# Editing a nanobody against a Streptomyces ATP-binding protein

The target was an ATP-binding protein from Streptomyces, possibly a single domain of it.

Target sequence: MAHGPRAPREARRIARGVLEEAWRVGGETVDAMLLVVSELVTNAVEHARPHLSLRLHREHADRRIWISLTDGGPAAREGAWTASCAADEHGRGMAVIAALSAAHGTSTHPDGRATHWACLRTPA

Starting nanobody, numbered sequentially along the chain: QVQLQESGGGLVQAGGSLRLSCAASGTSYRILSAGWYRQAPGKERELVASINSGGSTKYADSVKGRFTISRDNAKNTVYLQMNSLKPEDTAVYYCAVTLTSILDPNTYELYWGQGTQVTVSS

Folding the sequences together gives this model.
Amino acid sequence: MAHGPRAPREARRIARGVLEEAWRVGGETVDAMLLVVSELVTNAVEHARPHLSLRLHREHADRRIWISLTDGGPAAREGAWTASCAADEHGRGMAVIAALSAAHGTSTHPDGRATHWACLRTPA
Amino acid sequence: QVQLQESGGGLVQAGGSLRLSCAASGTSYRILSAGWYRQAPGKERELVASINSGGSTKYADSVKGRFTISRDNAKNTVYLQMNSLKPEDTAVYYCAVTLTSILDPNTYELYWGQGTQVTVSS
Repeated sequence: MAHGPRAPREARRIARGVLEEAWRVGGETVDAMLLVVSELVTNAVEHARPHLSLRLHREHADRRIWISLTDGGPAAREGAWTASCAADEHGRGMAVIAALSAAHGTSTHPDGRATHWACLRTPA
Repeated sequence: QVQLQESGGGLVQAGGSLRLSCAASGTSYRILSAGWYRQAPGKERELVASINSGGSTKYADSVKGRFTISRDNAKNTVYLQMNSLKPEDTAVYYCAVTLTSILDPNTYELYWGQGTQVTVSS
């Protein structure tokens, strides 16, 4: 178990403030984005190495919001990491992200870090 | 790449003082808001102090009057001054920061520190 802060709760609280107060995003859309934030952060806390960072980026003209989480890569060797990250739980989280987002994906970095991202649209 | 550097922890006798620091480097963005959290063995993590973008602060009841959170924008650093330390303040202390810039309201970045140990002996 990661010994970091309560990252999912804090990430949702801060993301809600950005989405609702800074960016004035509507309630149902905010709930979808917060669910994506929760799935991304929970997976990283449970299965990835520190450090964690969450980026929220708005493309105002195109009404898109990008949510990305960067972590230190898998916490253990593939077998051990796969065992601690149950396929059903990982698959359900990705299915939720896929259902809520216009696009999503994962990029790996040369230093072993990984970035997991989703793009969601905001209504007019 | 953004790096958070936490420092200032250690062993101190009851009644003493420590100052924790959390500095963000590797970015042109500035700390907009920040918080310090702590977790003692066998206990849940709790918010100790926070400072918002306007400079307003909030404290846990257990530390009011003894701890002070502050921000130095020029150094991109948040501090926690801990005075009159008690054994019950023993914990791992974590910073969390939100970074952005007034000129770029379209991007917010959230970072969490790895924690620093504070031990208060009687």

Nothing was measured at the bench; all structures and effects on binding are a model's predictions.

## Variant 1: glycine 54 to serine

This edit in the binder's CDR2 left predicted binding essentially unchanged. Neither glycine nor serine made steady contact with the target, so the added hydroxyl had no evident partner there. Elsewhere, the binder lost some packing against target Pro5 and Leu54. The starting design remained the running best.

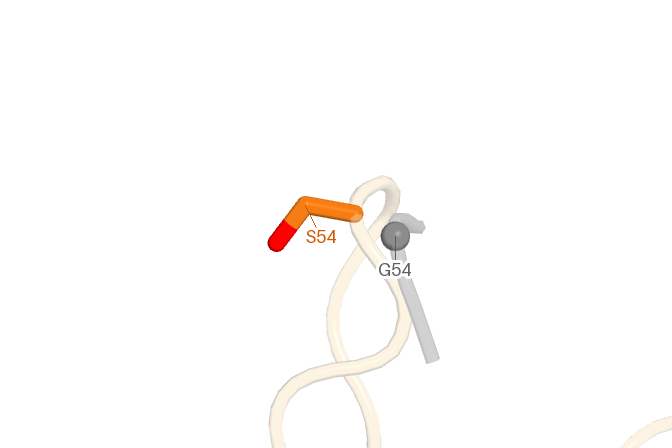
Binder glycine 54 to serine, with no target residue near enough to draw; close-ups show old side chains in gray, new ones in orange and target residues in blue. In every panel, a dashed line is a polar contact in that particular model; the text goes by what most predictions agree on, which may be fewer bonds.

## Variant 2: serine 53 to glycine and leucine 110 to alanine

With these edits, in CDR2 and CDR3 respectively, computed binding went up. Binder position 53 had no steady target contact before or after. Leu110 had rested against Ile14 on a target helix and Leu54 on a target strand. Alanine gave up the packing with Leu54 but kept the Ile14 contact and the backbone hydrogen bond to Leu54.

Binder Trp112 now also reached Ile14, while losing target Leu52. A smaller side chain may have let the surfaces settle together, although this variant could not separate the two edits. Both were carried forward in the new running best.

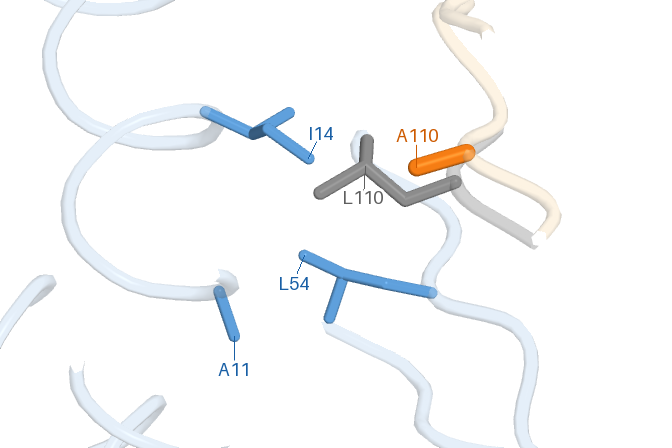
Binder leucine 110 to alanine, with target Ala11, Ile14 and Leu54.

## Variant 3: asparagine 106 to glycine

Predicted binding fell sharply with this CDR3 edit. The backbone of Asn106 had hydrogen-bonded to target His57 and Arg58, while its side chain lay against Arg58 and hydrogen-bonded to it. With glycine, the model could not place the binder reliably. Losing the amide and loosening the backbone probably both contributed. The edit was dropped.

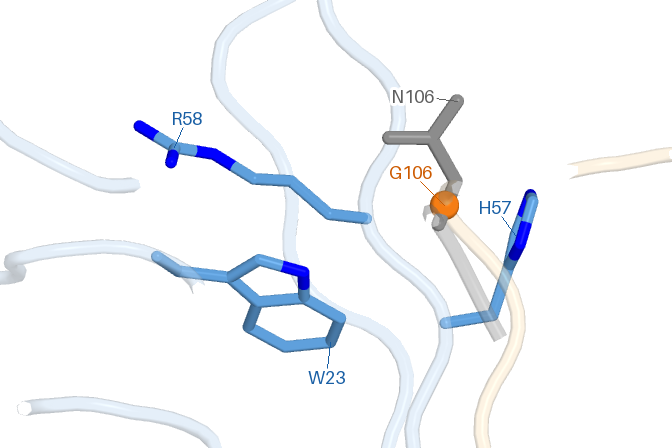
Binder asparagine 106 to glycine, with target Trp23, His57 and Arg58.

## Variant 4: tyrosine 108 to histidine and glutamate 109 to tyrosine

This CDR3 pair made the nanobody far less likely to bind, by the model. Tyr108 had nestled against target helix residues Val18, Ala22 and Trp23, with its backbone bonded to target Leu56. Glu109 had formed a salt bridge with target Arg55. No dependable complex emerged after the edits. Histidine offered less hydrophobic surface and tyrosine removed the charge, but neither could be blamed individually. Neither was kept.

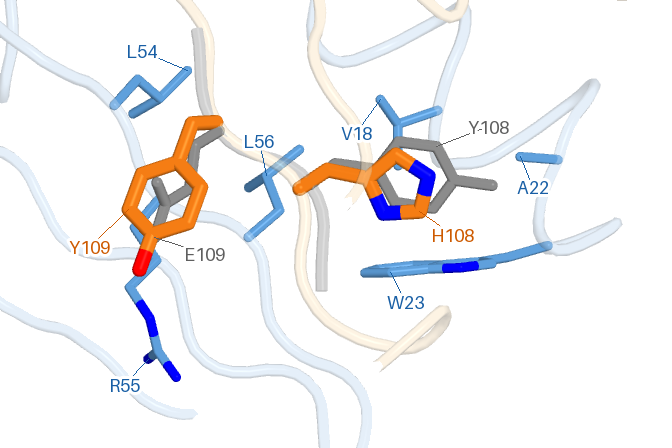
Binder tyrosine 108 to histidine and glutamate 109 to tyrosine, with target Val18, Ala22, Trp23, Leu54, Arg55 and Leu56.

## Variant 5: threonine 107 to serine

Trimming this CDR3 side chain was expected to hurt binding severely. Thr107 had leaned on target Arg55 and hydrogen-bonded to target His57, whereas the serine variant's placement was uncertain. Because serine retains a hydroxyl, the missing methyl may have mattered, either for packing or for threonine's preference for an extended backbone. Threonine stayed.

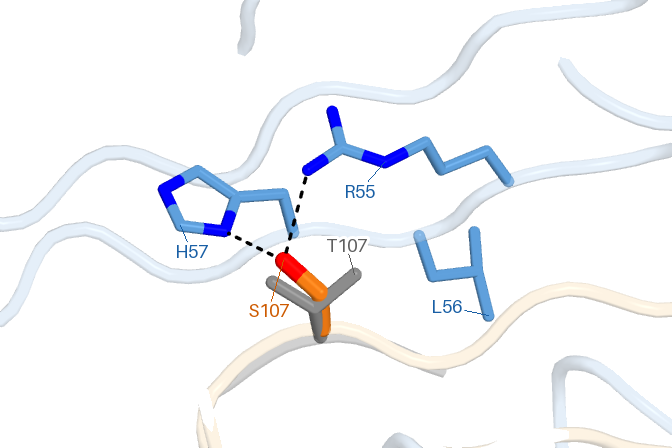
Binder threonine 107 to serine, with target Arg55, Leu56 and His57.

## Variant 6: asparagine 106 to glycine and threonine 107 to leucine

Together, these CDR3 edits reduced predicted binding. Gly106 retained only the backbone bond to target Arg58. Leu107 lay across target Arg55 and His57 without threonine's hydrogen bond, while binder Asp104 gained one to His57. The decline was milder than with Gly106 alone, suggesting that leucine's larger nonpolar surface partly compensated. The running best did not change.

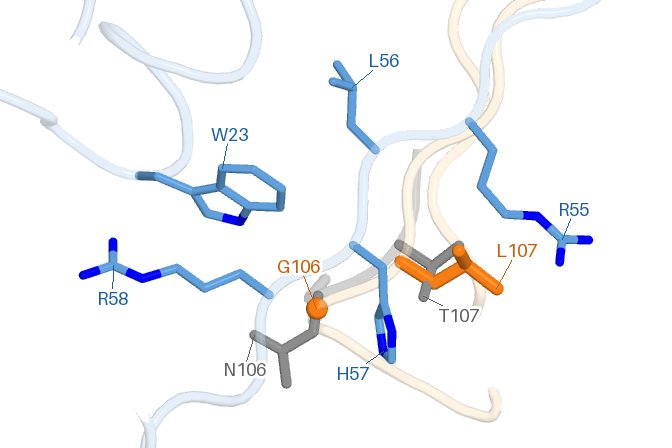
Binder asparagine 106 to glycine and threonine 107 to leucine, with target Trp23, Arg55, Leu56, His57 and Arg58.

## Variant 7: glutamate 109 to leucine

Computed binding held roughly level after this CDR3 edit. Leucine lost the salt bridge to target Arg55 but still lay against that residue. Arginine's hydrocarbon stem can partner a nonpolar side chain, so packing apparently sufficed. This also pointed toward His108 as the trouble in variant 4, though Tyr109 was never tried alone. The running best kept Glu109.

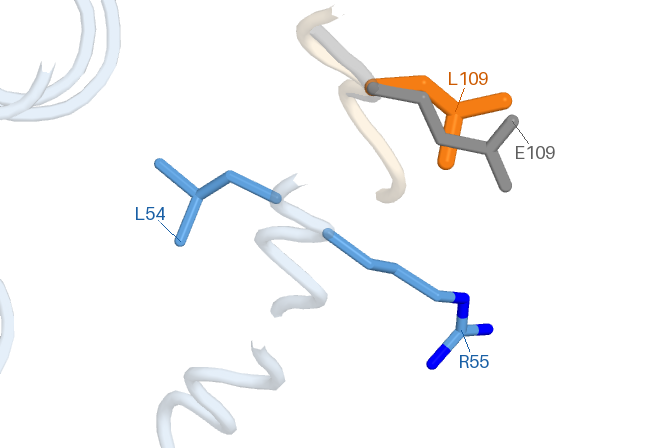
Binder glutamate 109 to leucine, with target Leu54 and Arg55.

## Variant 8: asparagine 106 to threonine

Threonine at this CDR3 position drove computed binding far down. The backbone bonds to target His57 and Arg58 survived, but the side-chain hydrogen bond and packing with Arg58 disappeared. As with glycine, the likely cost was the missing amide, whose reach threonine's shorter polar arm could not match. The edit was set aside.

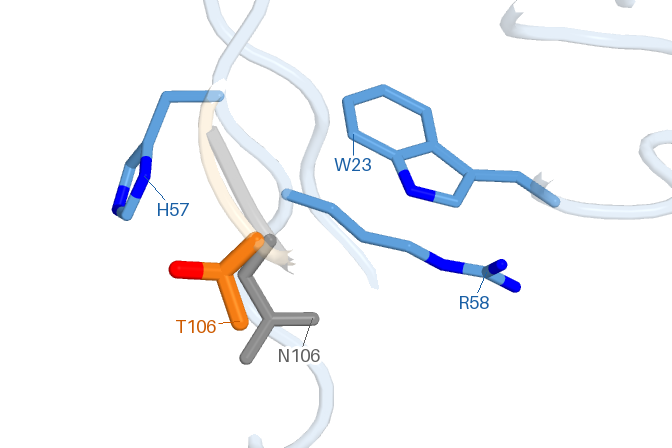
Binder asparagine 106 to threonine, with target Trp23, His57 and Arg58.

## Variant 9: isoleucine 102 to arginine

Predicted binding improved with this CDR3 edit. Neither residue touched the target steadily, and the only gain was between binder Trp112 and target His3. Arginine generally suits a solvent-facing site better than isoleucine, but the contacts did not really explain the result. Arg102 joined Gly53 and Ala110 in the running best.

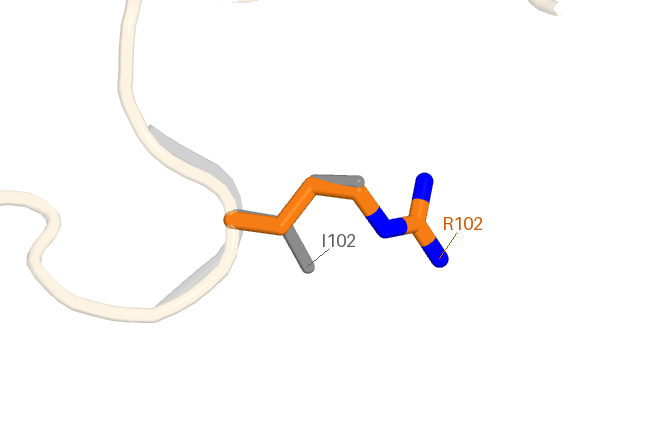
Binder isoleucine 102 to arginine, with no target residue close enough to appear.

## Variant 10: proline 105 to methionine

This CDR3 edit made no appreciable difference to predicted binding. Both residues hydrogen-bonded to target Trp23 through the backbone, which probably explained why the side chain could be exchanged. Contacts from binder Tyr94 to target Ala2 and from binder Trp112 to target His3 lapsed. Proline was retained.

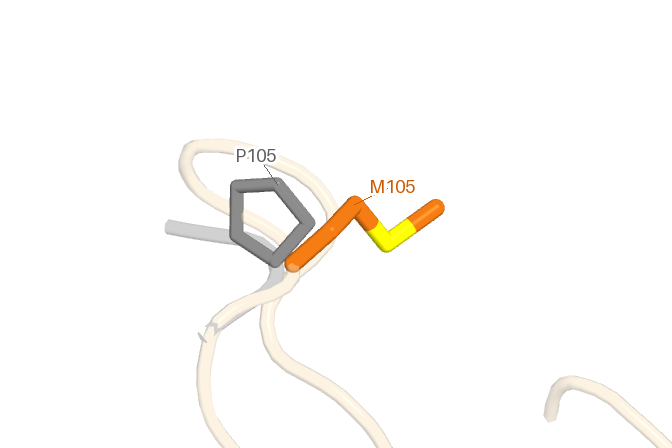
Binder proline 105 to methionine, with no target residue within drawing range.

## Variant 11: tyrosine 108 to serine

The model judged this CDR3 variant much less likely to bind. Serine preserved the backbone bond to target Leu56 and the contact with target Val18, but no longer reached Ala22 or Trp23. A small polar residue presumably left much of this hydrophobic patch uncovered, and a new contact between binder Arg45 and target Glu10 did not make up for it. Tyrosine stayed in place.

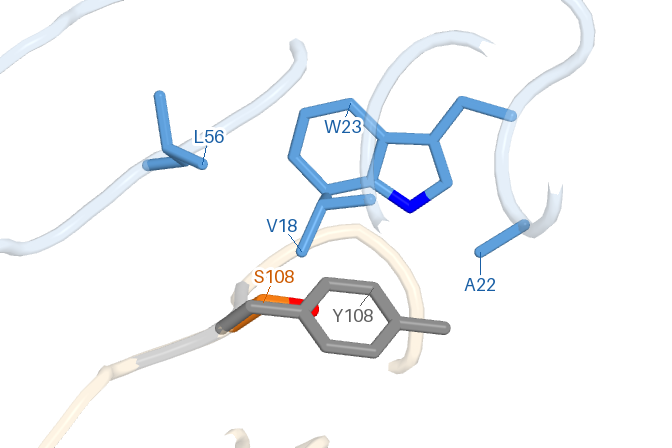
Binder tyrosine 108 to serine, with target Val18, Ala22, Trp23 and Leu56.

## Variant 12: threonine 98 to lysine

A large drop in computed binding followed this CDR3 edit. Thr98 had only grazed target Ile14, and lysine brushed both Ile14 and Val18. Placing a charge beside these nonpolar helix residues was probably unfavorable. Framework contacts also shifted: binder Glu44 gained a salt bridge with target Arg6, while binder Arg45 and Trp112 lost their hold on target Gly4. The edit was not kept.

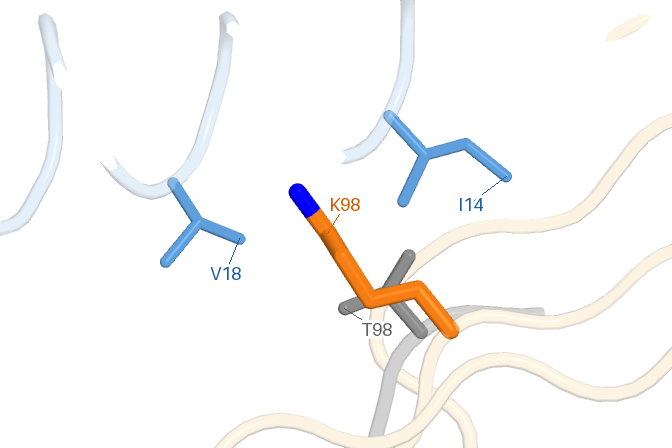
Binder threonine 98 to lysine, with target Ile14 and Val18.

## Variant 13: threonine 98 to leucine and alanine 110 to valine

Predicted binding was about the same with this CDR3 pair. Leu98 made fuller contact with target Ile14 and reached Val18, while Val110 added packing against target Leu54 and kept the backbone bond. However, binder framework contacts with target Ala2 and Gly4 were lost. Gains and losses may have cancelled, and neither edit was isolated. The running best stood.

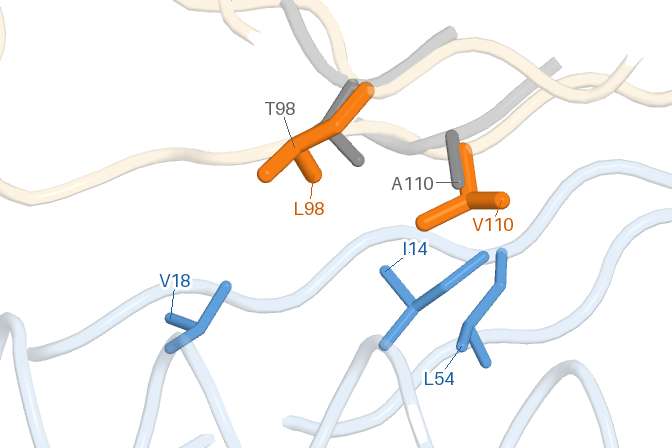
Binder threonine 98 to leucine and alanine 110 to valine, with target Ile14, Val18 and Leu54.

## Variant 14: alanine 110 to leucine

Restoring the original residue at this CDR3 position sent computed binding down. Leucine regained packing against target Leu54 and kept the Ile14 contact and backbone bond. Yet the framework again lost contacts with target Ala2 and Gly4, despite gaining others, so the extra bulk may have displaced it. This single edit supported a real contribution from alanine in variant 2, and Ala110 was retained.

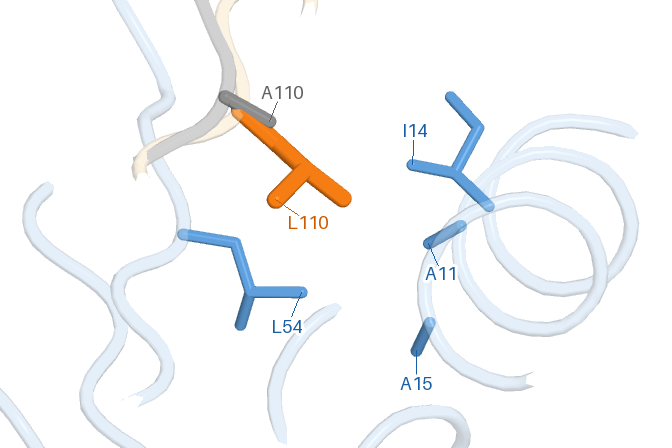
Binder alanine 110 to leucine, with target Ala11, Ile14, Ala15 and Leu54.

## Variant 15: tyrosine 111 to methionine

Predicted binding was greatly reduced by this edit at the end of CDR3. Tyrosine had rested on Ser53 in the target strand, which methionine only skimmed. Binder Trp112 also lost target His3 and Gly4, and binder Tyr94 lost target Ala2. The flat ring may have covered the strand and steadied its neighbors better than a flexible chain could. Tyr111 stayed.

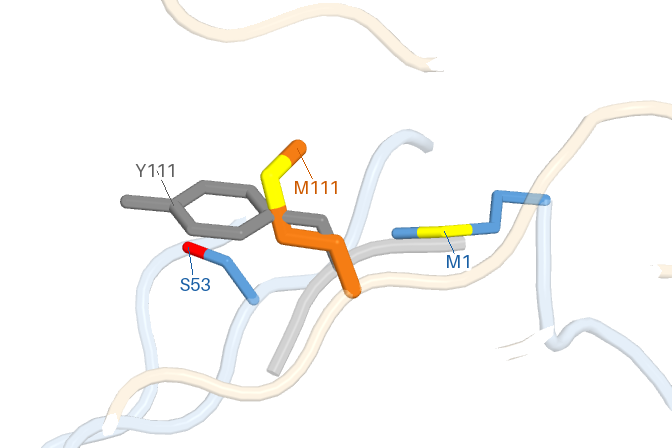
Binder tyrosine 111 to methionine, with target Met1 and Ser53.

## Variant 16: threonine 107 to phenylalanine and tyrosine 108 to leucine

These CDR3 edits were expected to do major harm to binding. The model found no reliable arrangement, so new contacts could not be assessed. Phenylalanine removed the hydroxyl that had bonded to target His57, and leucine removed the ring that had spanned target Val18, Ala22 and Trp23. Either could have been responsible, and both were discarded.

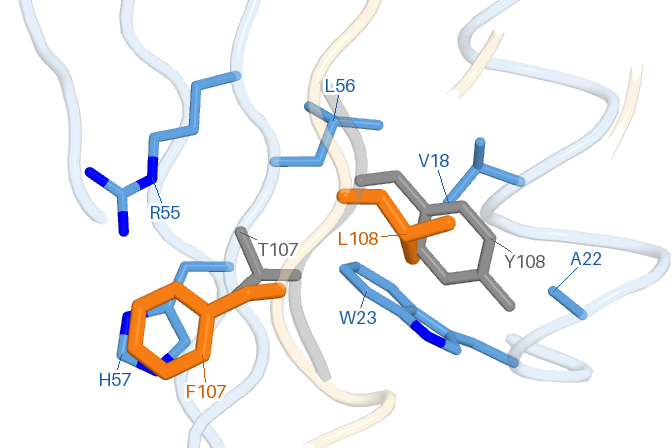
Binder threonine 107 to phenylalanine and tyrosine 108 to leucine, with target Val18, Ala22, Trp23, Arg55, Leu56 and His57.

## Variant 17: leucine 32 to tyrosine

This CDR1 edit made the nanobody more likely to bind, by the model. Leucine had made no steady target contact, whereas tyrosine reached Ala22 on the target helix, plausibly extending the patch covered by binder Tyr108. Binder Arg45 and Gly113 also gained backbone hydrogen bonds to target Arg9 and His3 respectively, while binder Gln114 lost its bond to His3. Tyr32 was carried into the running best.

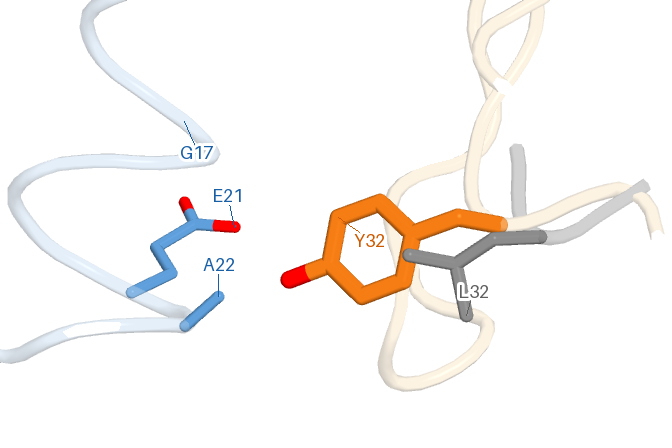
Binder leucine 32 to tyrosine, with target Gly17, Glu21 and Ala22.

## The resulting design

The overall best was variant 17, combining leucine 32 to tyrosine, serine 53 to glycine, isoleucine 102 to arginine and leucine 110 to alanine. Its predicted binding was far better than the starting design's, and its interface was modelled with confidence.

Final sequence: QVQLQESGGGLVQAGGSLRLSCAASGTSYRIYSAGWYRQAPGKERELVASINGGGSTKYADSVKGRFTISRDNAKNTVYLQMNSLKPEDTAVYYCAVTLTSRLDPNTYEAYWGQGTQVTVSS

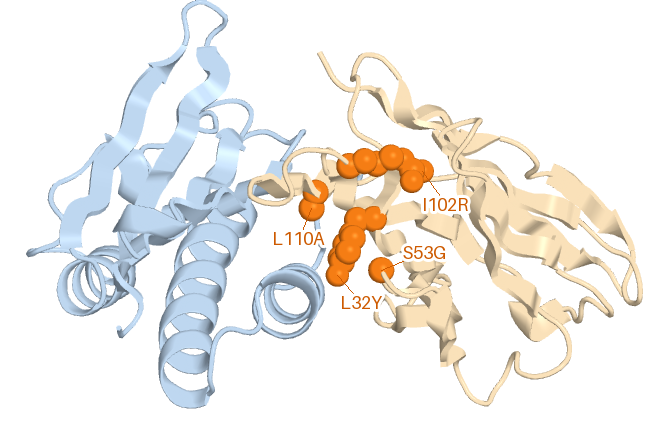
The whole final complex, with the target in pale blue, the binder in pale orange and side chains that differ from the start as orange spheres.

## What this target wants from a binder

The predictions favored a CDR3 running alongside the target strand, with binder residues 106, 108 and 110 bonded backbone to backbone with target Arg58, Leu56 and Leu54. Along that stretch they preferred asparagine's amide at 106, threonine's hydroxyl and methyl at 107, a large aromatic ring at 108 for the hydrophobic helix patch, a small residue at 110 and tyrosine at 111.

Around this core, the model favored Tyr32 against target Ala22 and, for unclear reasons, Arg102. Framework Arg45 and Trp112 held the target's N-terminal loop and nearby helix, but were never edited. Binder positions 54, 105 and 109 each tolerated a substitution.

The predictions argued against replacing Asn106, shrinking Thr107, removing the ring at 108 or 111, putting leucine at 110, or placing lysine at 98 beside target Ile14 and Val18.